Client: What surface does my nanobody cover on its target, (4S)-4-hydroxy-5-phosphonooxypentane-2,3-dione isomerase from Pseudomonadota?

Target: MEVTLVEINVKPDCIDAFLRVFRENHLGAVQEPGNMRFDVLQDSKIPTRFFIYEAYADEAAVLAHKKTPHYLACVDALEALMSEPRKKTVFNGIFP

Starting nanobody: EVQLVESGGGLVQAGGSLRLSCVASGIINSPLFQAWYRQPPGNERDWVATIIDDIAISADSVKGRFTVSRDNAKNTLYLQMNSLEPEDTATYYCWDASSQIWGQGTLVTVSS

Here is the predicted structure of the unmutated complex.
């Protein structure tokens, strides 16, 4: 199981755009055969800080996700919305 | 069924302007999330601009020169291209997020 936590910090005036972009990516991602989790999480105290909690069955499922239209459109638009580069941490799913 | 048809491409001199149109047939669900991409000859497809309802976002390479907009009454997405440069030469495609459908493309050629 491939597990990833992605921290995304958004420009203050781009929160609505970020939510729209990730809503479409989320709707697409949860329909993928190899997707096990795609949570879009907002920090309860810092409205511009988000975490994406992702889990995929294996590396092949991760590669398939990165070829989807909803992923590619998300990544392209996201670059204009972020206040700093995203931070990605990769894990093995031990007890998911 | 949703279909997307681009038009407005052609040959233009450097420094010139063109407006591309992408007409959607069928029902596009709200919220609107649509984009323009381009594929230069012999290269990969690059993102150009995205519109999400009334919020327009564009790539740094075209910022200030290209403007994405939408006419909901005509179900049409536009790309206004100003100050065109030879490196803008590409086939331009529109894309709709909710249907996940691409248009067939319209060729833009910018001559020096």
């Amino acid at each position: 199981m491939e597990v990833t936590l992605v921290e995304i910090n958004v420009k203050p005036d781009c929160i609505d755009a970020f939510l729209r972009v990730f809503r479409e990516n989320h709707l697409g991602a949860v329909q993928e055969p190899g997707n096990m989790r795609f949570d879009v999480l907002q920090d309860s105290k810092i409205p511009t800080r988000f975490f994406i909690y992702e889990a995929y069955a294996d590396e092949a499922a991760v590669l398939a996700h990165k070829k989807t239209p909803h992923y590619l459109a998300c990544v392209d638009a996201l670059e204009a919305l972020m206040s700093e580069p995203r931070k990605k941490t990769v894990f093995n799913g031990i007890f998911p | 069924e949703v279909q997307l048809v681009e038009s407005g491409g052609g040959l233009v001199q450097a420094g010139g302007s063109l407006r591309l149109s992408c007409v959607a047939s069928g029902i596009i669900n709200s919220p609107l999330f649509q984009a323009w991409y381009r594929q230069p000859p012999g290269n990969e497809r690059d993102w150009v601009a995205t519109i999400i309802d009334d919020i327009a976002i564009s790539a740094d390479s075209v910022k200030g020169r290209f403007t994405v907009s939408r006419d909901n009454a005509k179900n049409t997405l536009y790309l206004q291209m100003n100050s065109l440069e030879p490196e803008d030469t590409a086939t331009y495609y529109c894309w709709d997020a909710s249907s996940q459908i691409w248009g067939q493309g319209t060729l833009v050629t910018v001559s020096s």

Consultant: A largely helical patch, with small hydrophobic side chains among charged ones. All structures and binding effects here come from computation, not experiment. Numbering is sequential along each chain, and each candidate is built on and compared with the reference, the best design so far.

Client: What about S99Y in CDR3? Ser99 has no stable contact with the target.

Consultant: It comes out behind in the prediction. The complex cannot be modelled reliably, so the cause is unclear.

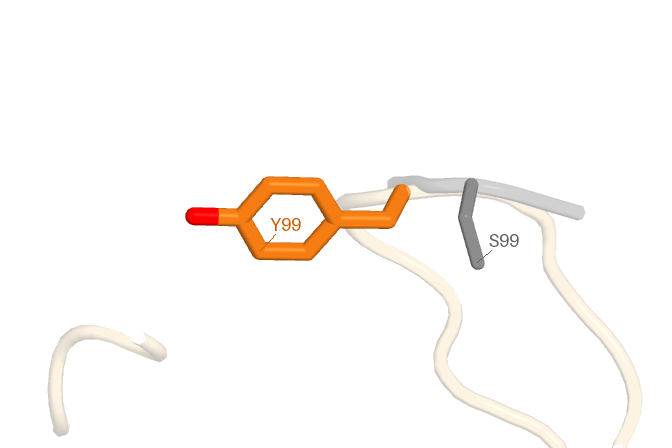
S99Y, with no target residue near enough to draw; close-ups show old side chains gray, new ones orange and target residues blue. Here and below, any dashes link polar atoms that lie close in one sampled model; the text goes by what most predictions agree on, which may be fewer bonds.

Client: And I57V with A97L? Ile57 in CDR2 rests on target Leu81, while Ala97 in CDR3 grazes target Glu24.

Consultant: This candidate outperforms by a wide margin in silico and becomes the reference. Val57 keeps the Leu81 contact, and Leu97 reaches target Pro69. Covering that nonpolar ring plausibly helps, though the substitutions are not separated.

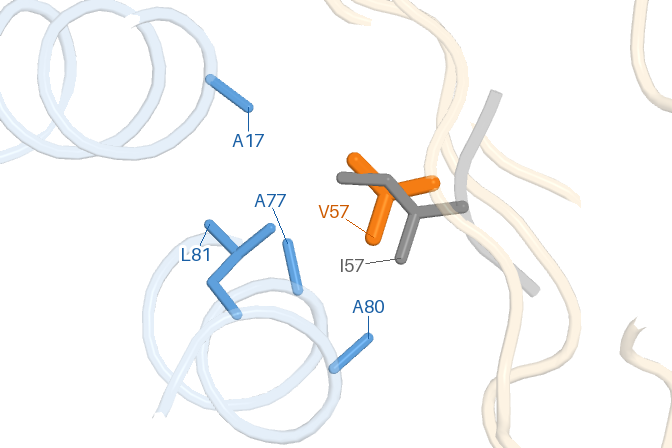
I57V beside target Ala17, Ala77, Ala80 and Leu81.

Client: S58E with W95S? Ser58 brushes target Ala80, and Trp95 lies against target Pro69 and Ala73.

Consultant: The pair underperforms in silico. Neither new residue holds a contact, the binder shifts, and its Tyr37 loses a hydrogen bond to target Asp76. Removing the broad indole may take away an anchor.

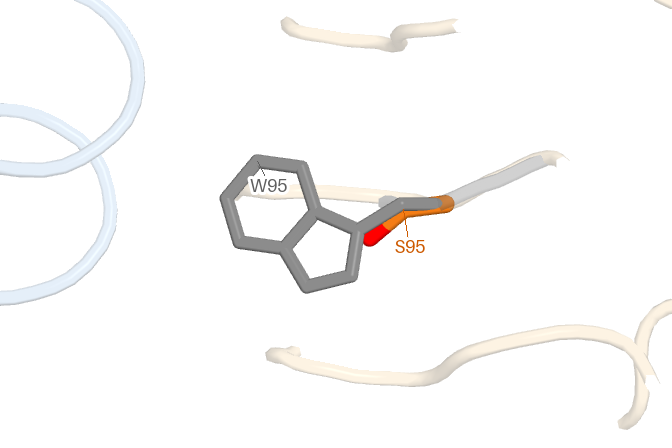
W95S, with the old binder laid onto the new pose and no target residue near enough to draw.

Client: P31N, F33V, I52D and W95M together? Pro31 skims target Arg23 and Glu24, Phe33 meets Glu24 and Ala73, Ile52 meets Arg20 and Val21, and Trp95 covers Pro69 and Ala73.

Consultant: They come out far behind in the prediction, with no dependable binding arrangement. Shrinking two aromatics while putting a charge beside target Val21 probably sacrifices hydrophobic contact.

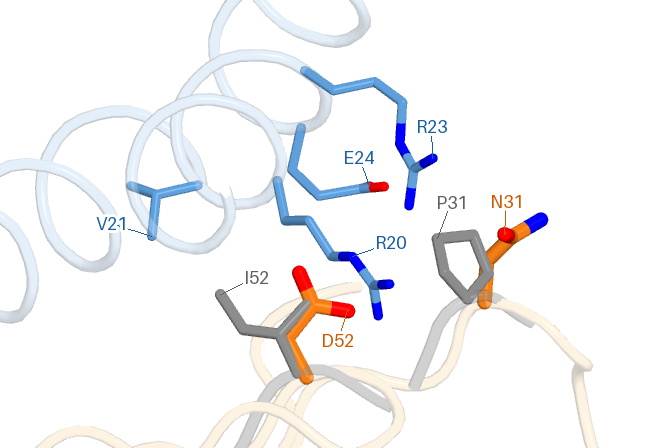
I52D and P31N laid onto the earlier pose, with target Arg20, Val21, Arg23 and Glu24.

Client: L97N alone, replacing the leucine on target Pro69?

Consultant: It underperforms in silico. Asn97 only grazes target Glu24, Pro69 and Ala73, and binder Trp95 loses Ala73. A polar amide seems a poorer partner for proline than leucine is.

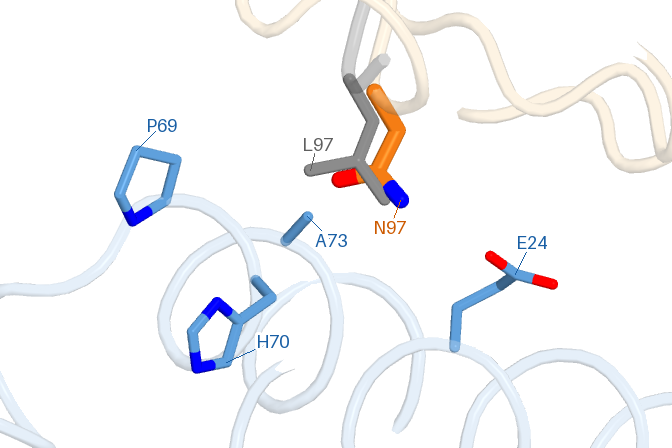
L97N among target Glu24, Pro69, His70 and Ala73.

Client: Q100F? Gln100 also leans on target Pro69.

Consultant: That comes out far behind in the prediction, and the binder cannot be placed with confidence. A rigid ring may not fit where flexible glutamine does.

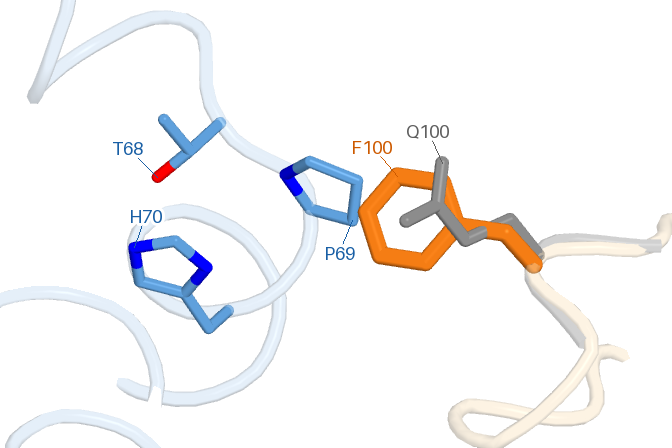
Q100F laid onto the earlier pose, with target Thr68, Pro69 and His70.

Client: F33W in CDR1? Phe33 touches target Glu24 and Ala73.

Consultant: It comes out ahead in the prediction and is carried forward. Trp33 keeps both contacts and adds target Val21 and Cys74, while binder Asp53 gains a salt bridge to target Arg20. The larger ring appears to fill the space between the helices better.

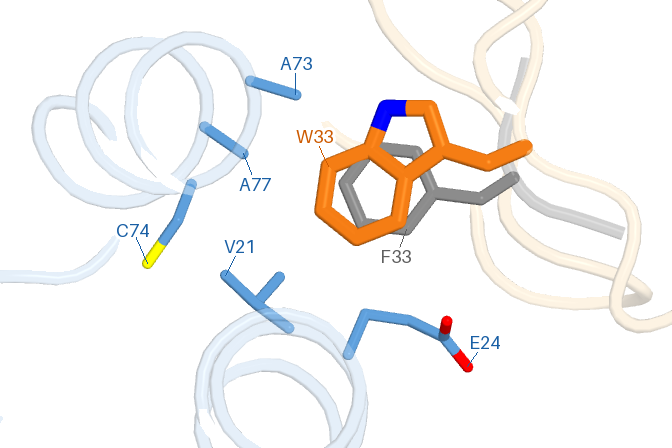
F33W among target Val21, Glu24, Ala73, Cys74 and Ala77.

Client: D54M, I55V, S58G and L97Y? Asp54 pairs with target Arg20, Ile55 touches Ala17 and Arg20, Ser58 brushes Ala80, and Leu97 covers Pro69.

Consultant: In silico, this candidate underperforms heavily. Met54 gives up the salt bridge, and Val55 keeps only Ala17. Tyr97 moves to target Glu24 and Ala73, and binder Trp95 loses Pro69. Any of these could contribute.

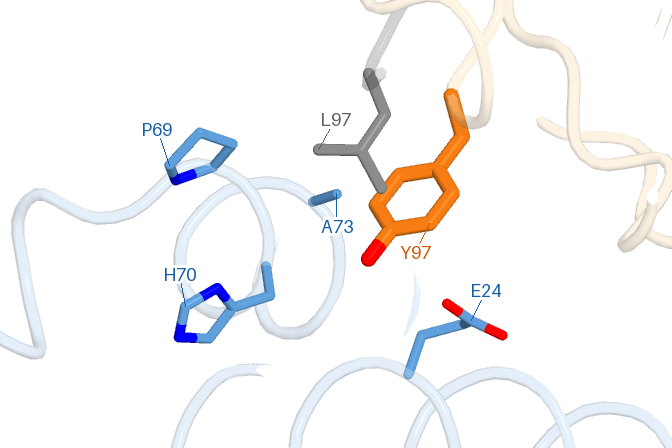
L97Y with target Glu24, Pro69, His70 and Ala73.

Client: What if L97Y comes with P31L instead? Pro31 sits against target Glu24, and Leu97 against Pro69.

Consultant: The prediction puts that far behind. Leu31 keeps Glu24, and Tyr97 meets target Glu24, His70 and Ala73. Binder Trp95 again loses Pro69, suggesting that tyrosine disturbs its neighbor, and binder Asp54 loses its salt bridge.

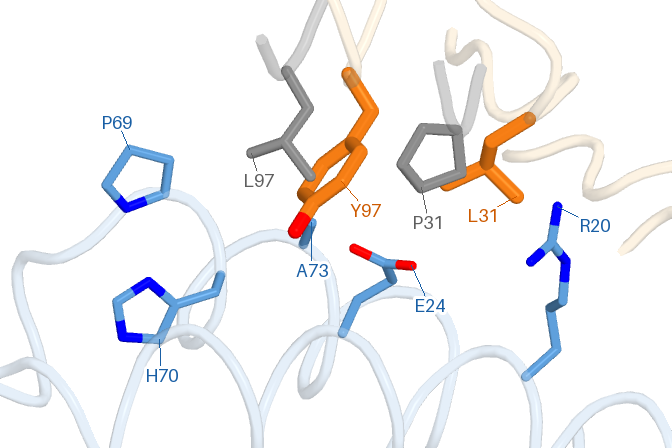
L97Y and P31L with target Arg20, Glu24, Pro69, His70 and Ala73.

Client: I52L with L97F? Ile52 contacts target Arg20 and Val21, and Leu97 contacts Pro69.

Consultant: They underperform in silico. Leu52 keeps both partners and Phe97 spans target Pro69, His70 and Ala73, but binder Trp95 loses Pro69 and Val57 loses Leu81. An aromatic at 97 may compete with Trp95, although it is never tried alone.

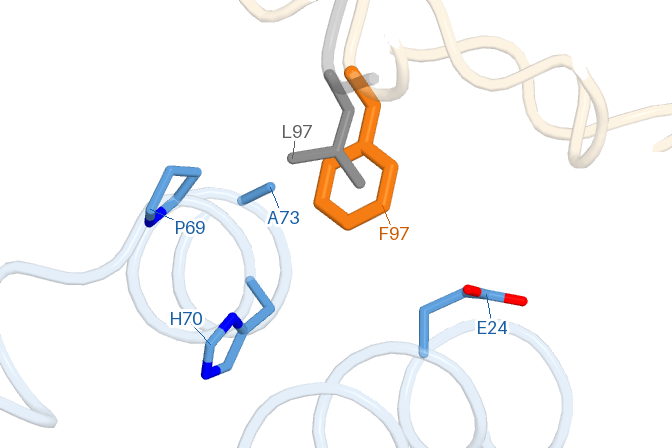
L97F with target Glu24, Pro69, His70 and Ala73.

Client: I52W, D53E, V57I and S58N, all in CDR2? Ile52 touches target Arg20 and Val21, Asp53 pairs with Arg20, Val57 meets Leu81, and Ser58 skims Ala80.

Consultant: This set comes out far behind in the prediction, without a trustworthy pose. Tryptophan could be too bulky at 52, but no single substitution can be blamed.

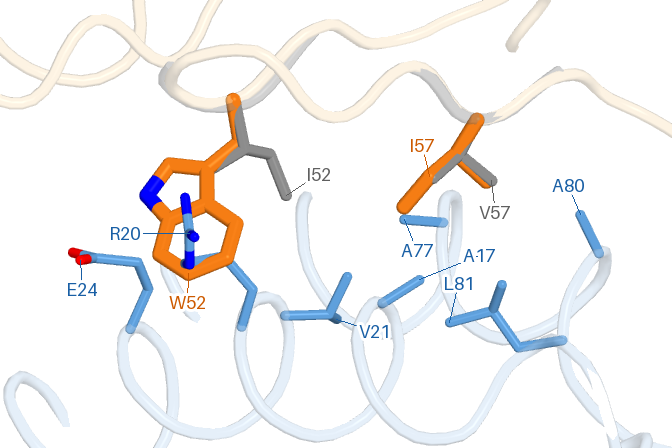
I52W and V57I laid onto the earlier pose, with target residues including Arg20, Val21 and Leu81.

Client: P31N, I55V, S58Y and L97Q? The old residues touch target Glu24, Ala17 plus Arg20, Ala80 lightly, and Pro69, respectively.

Consultant: The candidate underperforms badly in silico, and its placement is uncertain. An amide at 97 may be part of the cost, as asparagine suggests.

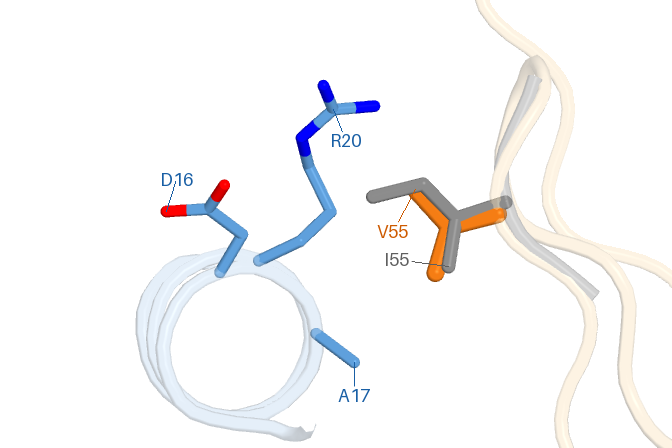
I55V laid onto the earlier pose, with target Asp16, Ala17 and Arg20.

Client: I52F by itself, where isoleucine meets target Arg20 and Val21?

Consultant: It comes out far behind in the prediction. Phe52 reaches the same residues, but the binder shifts, its Pro31 leaving target Glu24 and its Val57 leaving Leu81. The ring probably needs more room than this site offers.

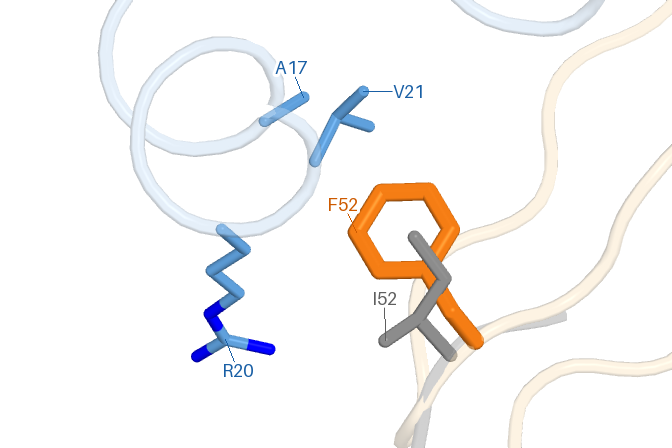
I52F beside target Ala17, Arg20 and Val21.

Client: L32S with S58L? Leu32 has no lasting target contact, and Ser58 grazes target Ala80.

Consultant: The pair outperforms in silico and becomes the reference. Ser32 just reaches target Glu24, Leu58 still only grazes Ala80, and binder Pro31 loses Glu24. These contacts do not explain the gain.

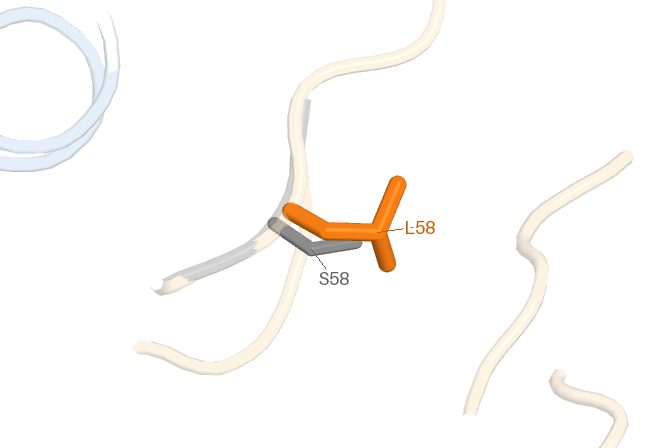
S58L, with no target residue near enough to draw.

Client: V57N with L97G? Val57 rests on target Leu81, and Leu97 on Pro69.

Consultant: The prediction leaves them far behind. Asn57 hydrogen-bonds to the backbone of target Asp76 and touches Ala80, while Gly97 merely skims Glu24. The binder shifts, and its Trp33, Tyr37 and Trp47 all lose contacts. The new bond apparently cannot replace the hydrophobic packing.

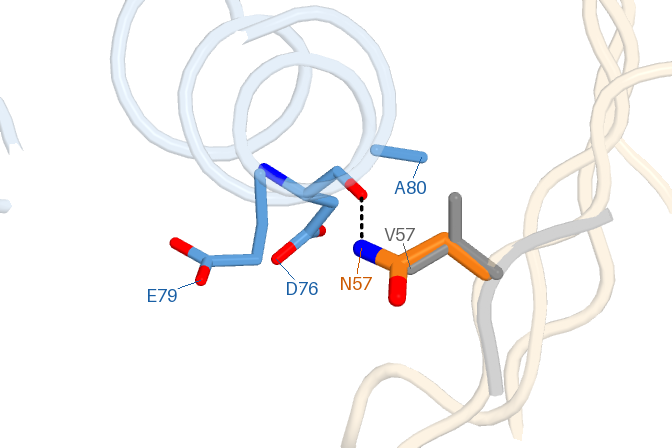
V57N with target Asp76, Glu79 and Ala80, the old binder laid onto the new pose.

Client: W33F with S99N? Trp33 now touches target Val21, Glu24, Ala73, Cys74 and Ala77, while Ser99 has no steady partner.

Consultant: This underperforms in silico. Phe33 retains only Glu24 and Ala73, Asn99 finds no partner, and binder Asp60 loses a salt bridge to target Lys11. The smaller ring is the likely cause, mirroring F33W.

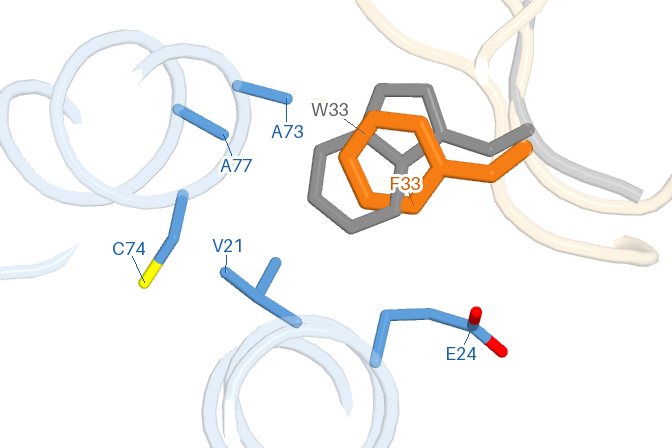
W33F among target Val21, Glu24, Ala73, Cys74 and Ala77.

Client: S32T, I52V, I55V and V57I? Ser32 brushes target Glu24, Ile52 meets Arg20 and Val21, Ile55 meets Ala17 and Arg20, and Val57 meets Leu81.

Consultant: Together they come out ahead in the prediction and are kept. Thr32 skims target Arg23 and Glu24, Val52 keeps only Arg20, Val55 keeps both partners, and Ile57 adds Ala17. Trimming two side chains while enlarging another may improve CDR2's fit, with no individual credit assignable.

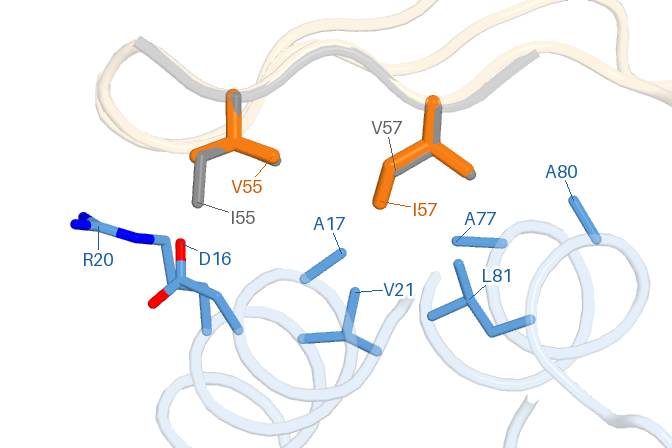
V57I and I55V with target residues including Ala17, Arg20 and Leu81.

Client: Which design is best overall?

Consultant: That one, which comes out far ahead of the start in the prediction, with a confidently modelled interface. It carries L32T, F33W, I52V, I55V, S58L and A97L, with position 57 back to isoleucine.

Final nanobody: EVQLVESGGGLVQAGGSLRLSCVASGIINSPTWQAWYRQPPGNERDWVATIVDDVAILADSVKGRFTVSRDNAKNTLYLQMNSLEPEDTATYYCWDLSSQIWGQGTLVTVSS

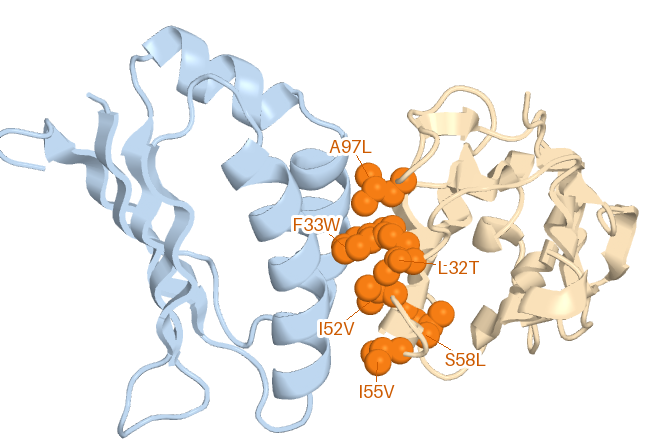
The final complex, with the target pale blue, the binder pale orange and side chains differing from the start as orange spheres.

Client: So what does this target want from a binder?

Consultant: The predictions favor tryptophan at binder position 33, between target Val21 and Cys74, and Trp95, Leu97 and Gln100 around target Pro69. They favor branched aliphatic side chains at 52, 55 and 57, along target Ala17, Arg20 and Leu81. Framework Tyr37 and Trp47 hold target Asp76, while binder Asp53 pairs with target Arg20 and Arg23, and Asp60 with Lys11, although those four positions are never varied alone.

They disfavor phenylalanine at 52 or 100, tyrosine at 99 and asparagine at 97. On evidence from combined substitutions, they also disfavor aromatics or glycine at 97 and shrinking Trp33 or Trp95.